The target was an SMI1/KNR4 family protein from Burkholderia.

Target sequence: MEVGKFANCASGISVVDFENVEKDLGYTLPVAFRVQYLASNGGNPVNALFKNEDCGEPLEVVGFYPIKYNTSAYETKDSLLLEHYRVMFGRGVIPANLLPFAHDPGGNFFCIDMSDGEVVFYATDALDPDLSAEENHAAVQIVLASSFESFMNQLSGDANFDSSEWPED

Starting minibinder sequence: NELLERARRLLERLEEALESGRFEEYLARTQAIMERLRAEARESGDREMLREYRELMFARQKLRREYVRKKKRQR

This is the structural model for those sequences.
């Protein structure tokens, strides 16, 4: 099982650290997710573009939330994977079964559905305060991949763009 | 695929509804058909069907974002 390459990772975690997160969530997380976090505790994926070939621009994955250890990029406990989940669930932003593990530039989430292992895009920028939580939760989910492994395999640094449109470094 | 064609037609109605004030009605109807597409893509393992589902869902999400923005401006 290959792991994605990350920059700006927090300090490494132990298997016990990961298992404590699963214990608190009440879910066993996918093996590929465990393997990835044991290799890189959060951070910025080097291959950051989720291919979305027929929907225009690819989705940008800015960063994964670390399980433990704050960095300057993640200065509060609310930016750690479990604490972020607790805040989002406690505020009614997400349903109980979605674990946000990463975000895009607009503050939208990439989530694992802990009930079936699917990876979904969660469009927080489209939440409507006039709708019920249940209506919002269902309406803003878009399935990206059947598994975390499949999601990671679709990340690229070079989407199928015309090279003339590629931003300069 | 007949379900994909129905979904496309409902999204056209949803887009028209941005102007009419029936947006939330069509949003709910498109939600139902998009959930059926999701279920069929999962059952078949058809990567093309999943791709078409994503295309339609991102188009739907764009319309939803525009609707929410319009409501904010009217407050």
């Amino acid at each position: 099982m290959e792991v994605g390459k990350f920059a700006n990772c927090a300090s490494g975690i132990s298997v016990v650290d990961f298992e404590n997160v699963e214990k608190d969530l009440g879910y066993t997380l996918p093996v590929a997710f465990r393997v990835q976090y044991l290799a890189s505790n959060g951070g910025n994926p080097v291959n950051a573009l989720f291919k979305n070939e027929d929907c225009g621009e690819p989705l940008e994955v800015v960063g994964f939330y670390p399980i433990k250890y704050n960095t300057s990029a993640y200065e509060t406990k609310d930016s750690l994977l479990l604490e972020h989940y607790r805040v989002m669930f406690g505020r009614g932003v997400i349903p109980a079964n979605l674990l946000p593990f990463a975000h895009d530039p607009g503050g939208n989430f990439f989530c694992i559905d802990m009930s079936d292992g699917e990876v979904v895009f969660y469009a927080t920028d489209a939440l409507d305060p006039d709708l019920s939580a249940e209506e919002n939760h269902a309406a803003v989910q878009i399935v990206l991949a059947s598994s975390f492994e499949s999601f990671m395999n679709q990340l690229s640094g070079d989407a199928n763009f015309d090279s003339s449109e590629w931003p300069e470094d | 695929n007949e379900l994909l064609e129905r979904a496309r037609r409902l999204l056209e109605r949803l887009e028209e509804a941005l102007e009419s004030g029936r947006f939330e009605e069509y949003l709910a109807r498109t939600q139902a058909i998009m959930e059926r597409l999701r279920a069929e893509a999962r059952e078949s393992g058809d990567r093309e069907m999943l791709r078409e589902y994503r295309e339609l869902m991102f188009a739907r999400q764009k319309l939803r974002r525009e609707y929410v923005r319009k409501k904010k401006r009217q407050r």

Every structure and binding effect described here was predicted by computation rather than measured.

In terms of predicted binding, the first trial, p.Lys71Ile, was a step backward from the starting sequence. Lys71, in the binder's third helix, had formed salt bridges with the target's Asp128 and Asp130. With isoleucine there, the binder could not be placed on the target with confidence. A hydrocarbon side chain cannot pair with a carboxylate, so lost attraction to this acidic loop was the likely cause. The swap was dropped.

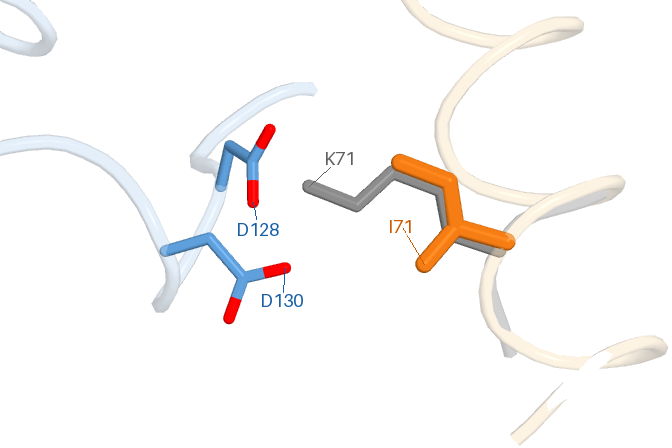
The p.Lys71Ile variant is laid onto the earlier pose near target Asp128 and Asp130, with the old side chain gray, the new one orange and target residues blue. Each close-up shows one of several predicted models, with close polar atoms joined by dashes; the description keeps to bonds found in a majority of the models.

With p.Glu55Arg, the target was predicted to be held more tightly. Glu55, also in the binder's third helix, had rested against the target's Asp54, whereas the arginine lay against the neighboring Cys55. Removing a negative charge from beside an acidic residue plausibly accounted for the gain. This variant became the parent sequence, the design on which further swaps were made.

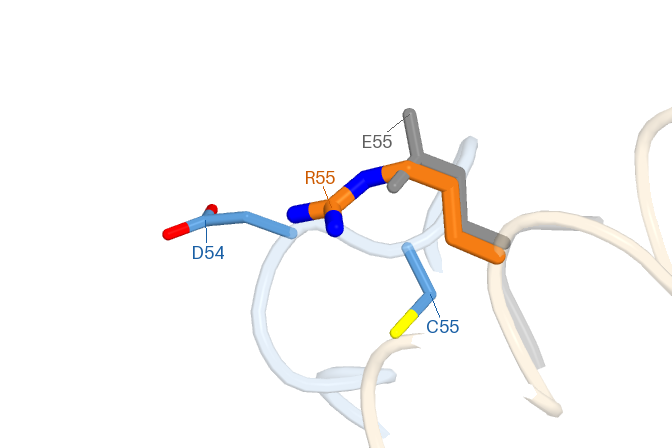
The p.Glu55Arg swap is shown beside target Asp54 and Cys55.

When p.Lys71Glu was made, computed recognition of the target deteriorated sharply. The binder's lysine had paired with target Asp128 and Asp130, and the variant had no reliable bound arrangement. Glutamate would bring a third negative charge to those aspartates, presumably turning attraction into repulsion. The parent sequence kept Lys71.

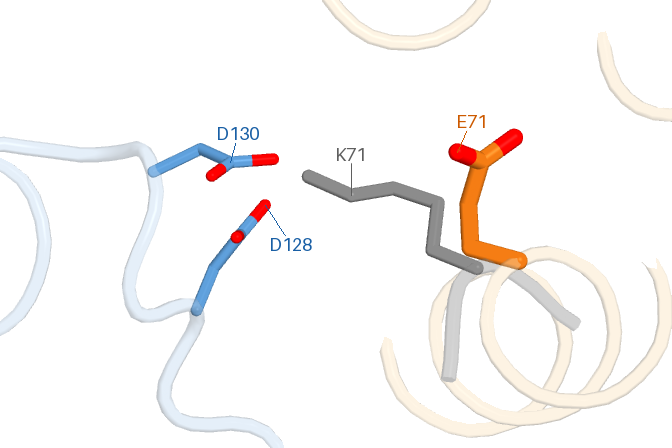
The p.Lys71Glu variant is overlaid on the earlier pose, with target Asp128 and Asp130.

The modelled effect of p.Arg75Phe on binding was a severe impairment. Arg75, the binder's last residue, had reached from a loop to form a salt bridge with target Asp130. No dependable complex emerged with phenylalanine, which suggested that an uncharged ring was a poor partner for this acidic site. Arginine was retained.

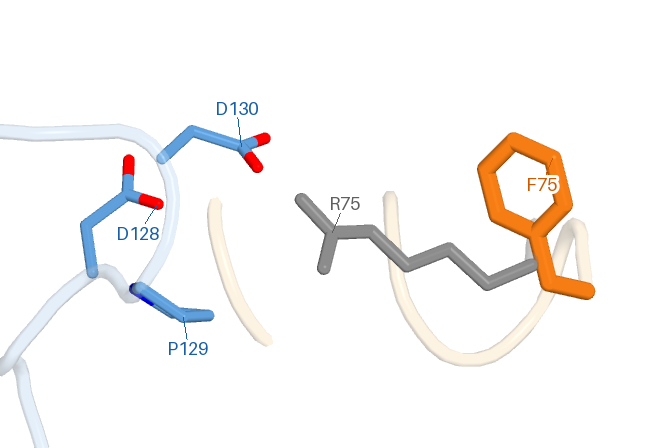
The p.Arg75Phe variant is superimposed on the earlier pose beside target Asp128, Pro129 and Asp130.

What happened to predicted binding with p.Arg65Lys was that it fell steeply. In the binder's third helix, Arg65 had both leaned on target Asp125 and formed a salt bridge with it. The lysine variant's placement was uncertain, leaving no new contacts to interpret. Since the charge was conserved, arginine's longer reach or its flat, hydrogen-bonding guanidinium group may have mattered. The swap was not carried forward.

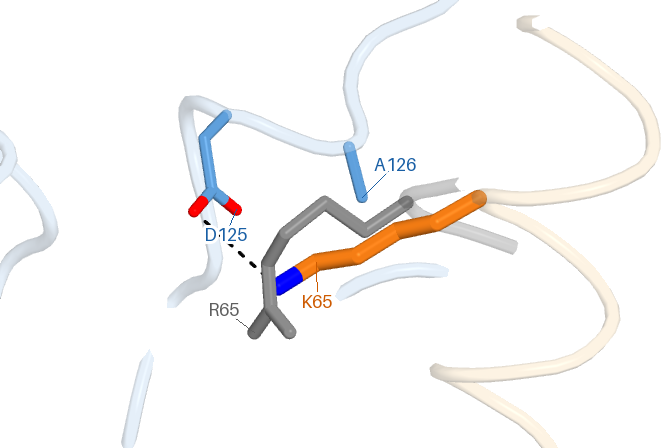
The p.Arg65Lys swap is shown with target Asp125 and Ala126.

The affinity computed for p.Gln31Arg showed a large decline from the parent sequence. Gln31, in the binder's second helix, had hydrogen-bonded to the backbone of Ala138 in a target helix. With arginine, no trustworthy binding mode was found. A backbone partner has little freedom to move, so a longer, charged side chain may have been unable to fit where the neutral amide did. Glutamine stayed.

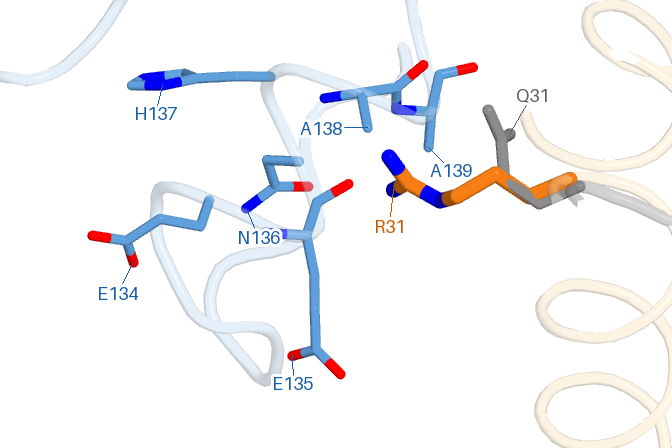
The p.Gln31Arg variant is laid onto the earlier pose alongside the target segment from Glu134 to Ala139.

In terms of modelled binding, p.Gln61Tyr was an improvement over the parent sequence. Gln61, midway along the binder's third helix, had touched target Ala123 and Ile142. Tyrosine preserved those contacts, extended to target Phe121, Asp125 and Ala126, and hydrogen-bonded to Asp125. Its ring and hydroxyl appeared well suited to a nonpolar patch with an acidic edge. Although the binder's Arg64 lost contact with target Ala139, Tyr61 joined the parent sequence.

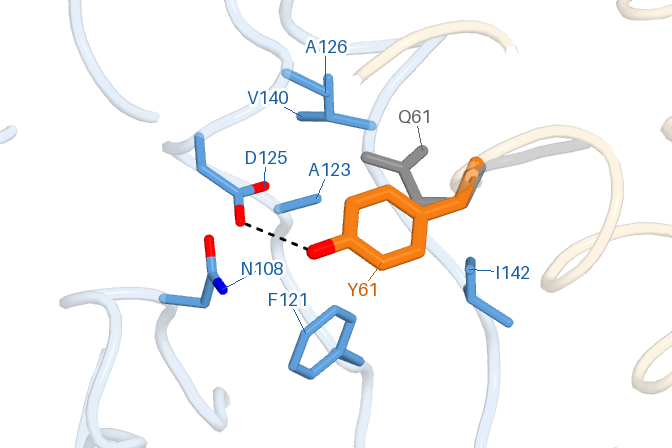
The p.Gln61Tyr swap is shown among target residues including Phe121, Ala123, Asp125, Ala126 and Ile142.

With p.Phe58His in place, the target was expected to be held far more weakly. Phe58, in the binder's third helix, had nestled among target Asn52, Leu59, Phe121, Ile142 and Leu144, mostly hydrophobic residues on strands. Histidine instead hydrogen-bonded to target Asn52 and touched Cys55, both in a loop. The smaller, more polar ring had left the hydrophobic cluster, and its hydrogen bond apparently did not compensate. Phenylalanine was kept.

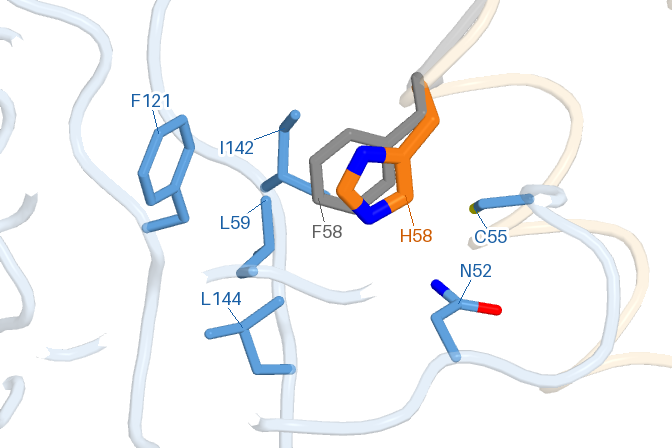
The p.Phe58His swap is shown with target Asn52, Cys55, Leu59, Phe121, Ile142 and Leu144.

When p.Met57Ala was made, predicted recognition of the target improved. Methionine and alanine, at this position in the binder's third helix, both contacted target Ile142, and after the swap the binder's Tyr53 reached Ile142 as well. The shorter side chain may have let the helix settle more comfortably against the target strand. Ala57 was carried forward.

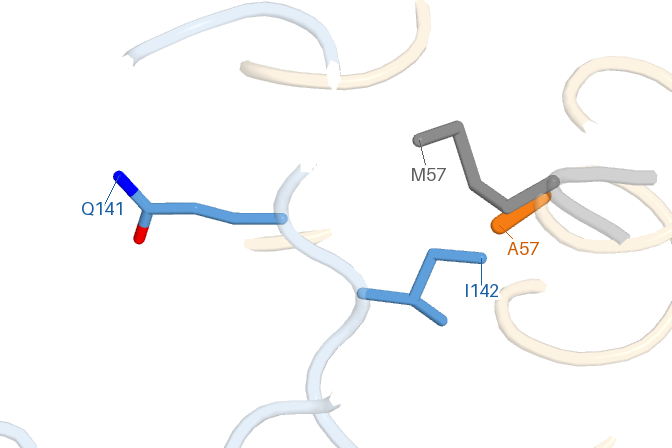
The p.Met57Ala swap is shown next to target Gln141 and Ile142.

The computed effect of p.Glu15Arg on binding was roughly a wash. Position 15 lay in the binder's first helix, where neither side chain made lasting contact with the target. Elsewhere, binder Arg51 gained contact with target Asp54, and binder Val68 with target Ala126, without evident benefit. Charge reversal seemed to matter little this far from the interface, and the parent sequence was left unchanged.

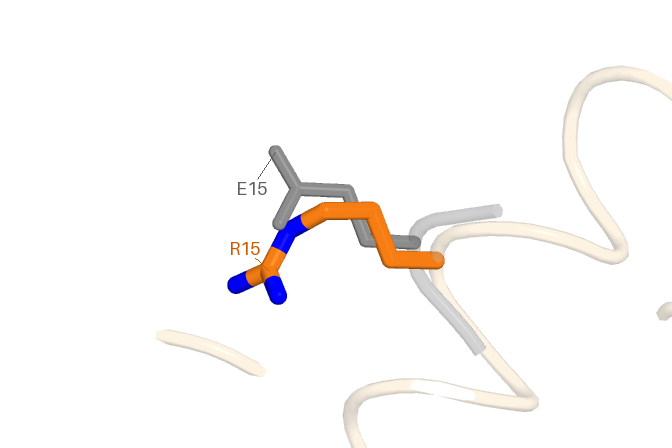
The p.Glu15Arg swap is shown with no target residue close enough to be drawn.

With p.Phe58Ala, predicted binding went down a long way. The binder's phenylalanine had contacted target Asn52, Cys55, Leu59, Phe121, Ile142 and Leu144, and without it the complex could not be modelled reliably. A methyl group could hardly cover that surface. Together with the histidine trial, this suggested that the site needed both bulk and hydrophobic character. The swap was discarded.

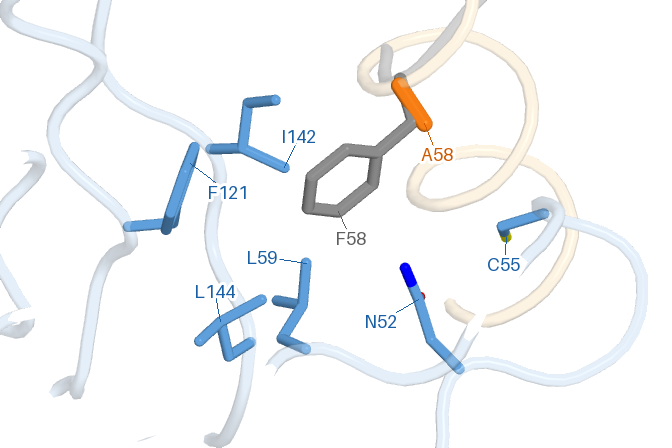
The p.Phe58Ala variant is overlaid on the earlier pose among target residues including Leu59, Phe121, Ile142 and Leu144.

The affinity predicted for p.Arg47Pro/p.Arg64Met marked an improvement over the parent sequence. Both positions lay in the binder's third helix. Arg47 had formed a salt bridge with target Glu168, whereas proline made no persistent contact. Arg64 had rested on target Ala126 and hydrogen-bonded to its backbone and to Asn136; methionine instead lay against target Ala126, Ala139 and Val140. Binder Val68 also gained contact with target Ala126, while binder Glu24 came near the like-charged target Asp130.

A flexible, nonpolar methionine plausibly suited that alanine and valine surface, but neither swap was tested alone, so neither could be given the credit. Both entered the parent sequence.

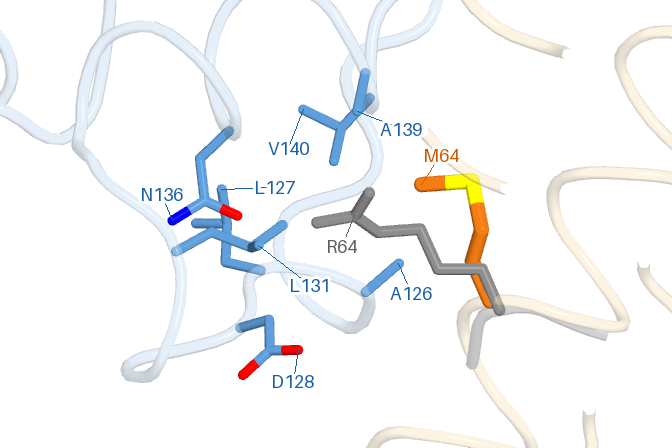
The p.Arg64Met swap is shown with target residues including Ala126, Asn136, Ala139 and Val140.

In terms of computed binding, p.Ala57Phe/p.Met64Val was a large step backward from the parent sequence. Binder Ala57 had touched only target Ile142, while phenylalanine spread across Val140, Gln141 and Ile142. Valine at binder position 64 merely grazed target Ala126, giving up methionine's contacts with Ala139 and Val140. The binder's Arg54 gained contacts, but in its second helix Gln31 lost its hold on target Ala138, and Arg38 its salt bridge with target Glu118.

The bulky ring may have pushed the second helix away, or valine may have been too short for its site; the trial could not separate these effects. Neither swap was kept.

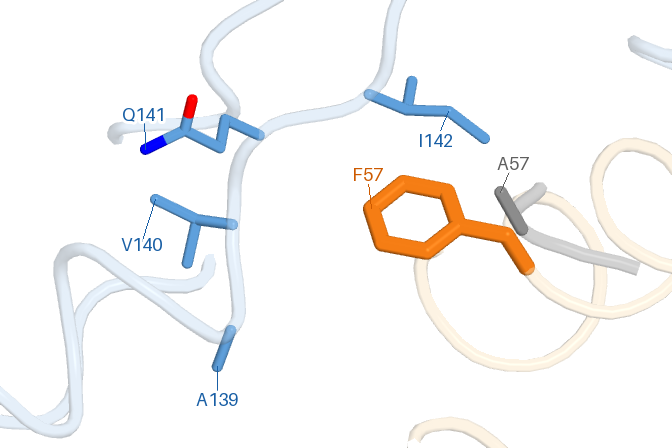
The p.Ala57Phe swap is shown against target Ala139, Val140, Gln141 and Ile142.

With p.Arg55Tyr, the target was predicted to be held about equally tightly. In the parent sequence, binder Arg55 now lay against target Asp54, and tyrosine did the same, while binder Arg54 lost contact with target Val143. That a neutral residue served as well supported the inference that the earlier gain here came from removing glutamate more than from adding positive charge. Arg55 remained.

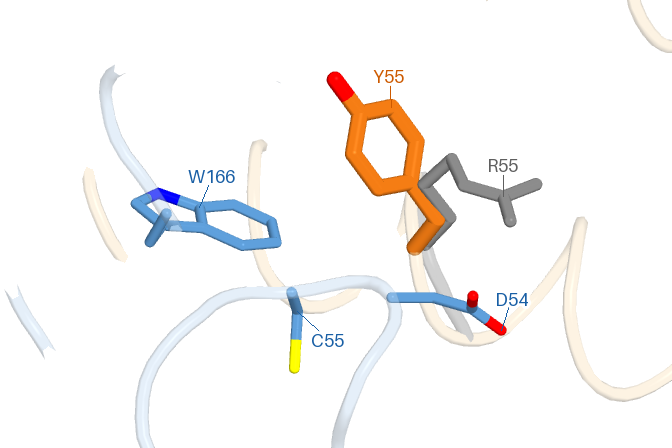
The p.Arg55Tyr swap is shown near target Asp54, Cys55 and Trp166.

When p.Phe58Leu was made, modelled recognition of the target continued essentially unaltered. Leucine kept the contacts with target Asn52, Cys55, Leu59 and Ile142 but did not reach Phe121 or Leu144. Nearby contacts shifted too: binder Arg54 gained a salt bridge with target Glu53 and a hydrogen bond to Gln154, while binder Arg51 lost its salt bridge with target Asp54. A sizeable hydrophobic side chain thus seemed sufficient without an aromatic ring, perhaps helped by those adjustments. The parent sequence kept Phe58.

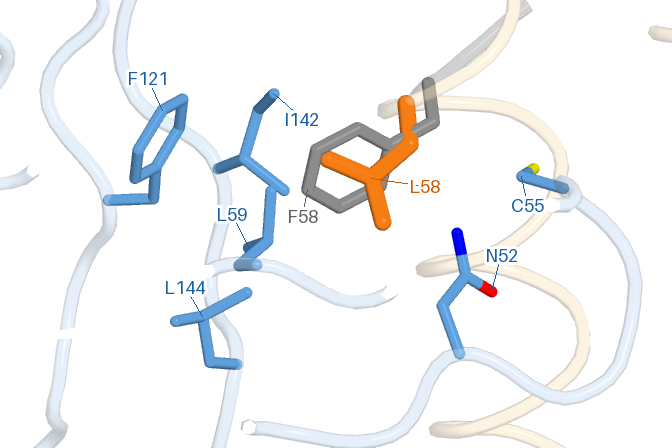
The p.Phe58Leu swap is shown amid target Asn52, Cys55, Leu59, Phe121, Ile142 and Leu144.

The best design overall carried p.Arg47Pro/p.Glu55Arg/p.Met57Ala/p.Gln61Tyr/p.Arg64Met. It was predicted to bind far better than the starting sequence, and its interface was modelled with confidence.

Final minibinder sequence: NELLERARRLLERLEEALESGRFEEYLARTQAIMERLRAEARESGDPEMLREYRRLAFARYKLMREYVRKKKRQR

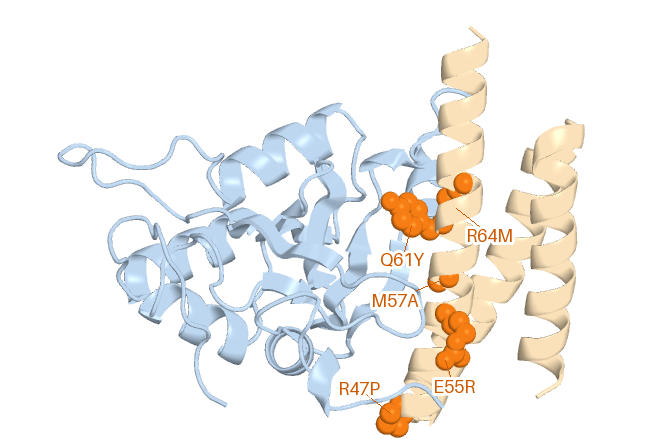
The whole final complex is shown with the target pale blue, the binder pale orange and the side chains that differ from the start as orange spheres.

For this target, the predictions favored a binder whose third helix presented a largely hydrophobic face to the surface around target Phe121 and Ile142. Binder position 58 called for a substantial nonpolar residue, phenylalanine or leucine, and position 61 did better with tyrosine, which combined broad packing with a hydrogen bond to target Asp125. Small alanine was preferred to methionine at binder position 57. Met64 was favored together with Pro47, although their separate contributions remained unknown.

Around that core, the predictions favored matching the target's acidic residues: binder Lys71 and Arg75 at the target loop bearing Asp128 and Asp130, and arginine rather than lysine at binder position 65, beside target Asp125. Binder position 55 accepted arginine or tyrosine, and position 31 preferred glutamine to arginine. The binder's Arg38 and Arg42 paired with target Glu118, and its Tyr53 and Arg54 hydrogen-bonded to the backbone of target Val143 and Leu144, respectively, but these positions were never varied. The binder changes to avoid, by these predictions, were an acidic residue at 55 or 71, loss of positive charge at 71 or 75, a tiny or polar side chain at 58, and the combination of phenylalanine at 57 with valine at 64.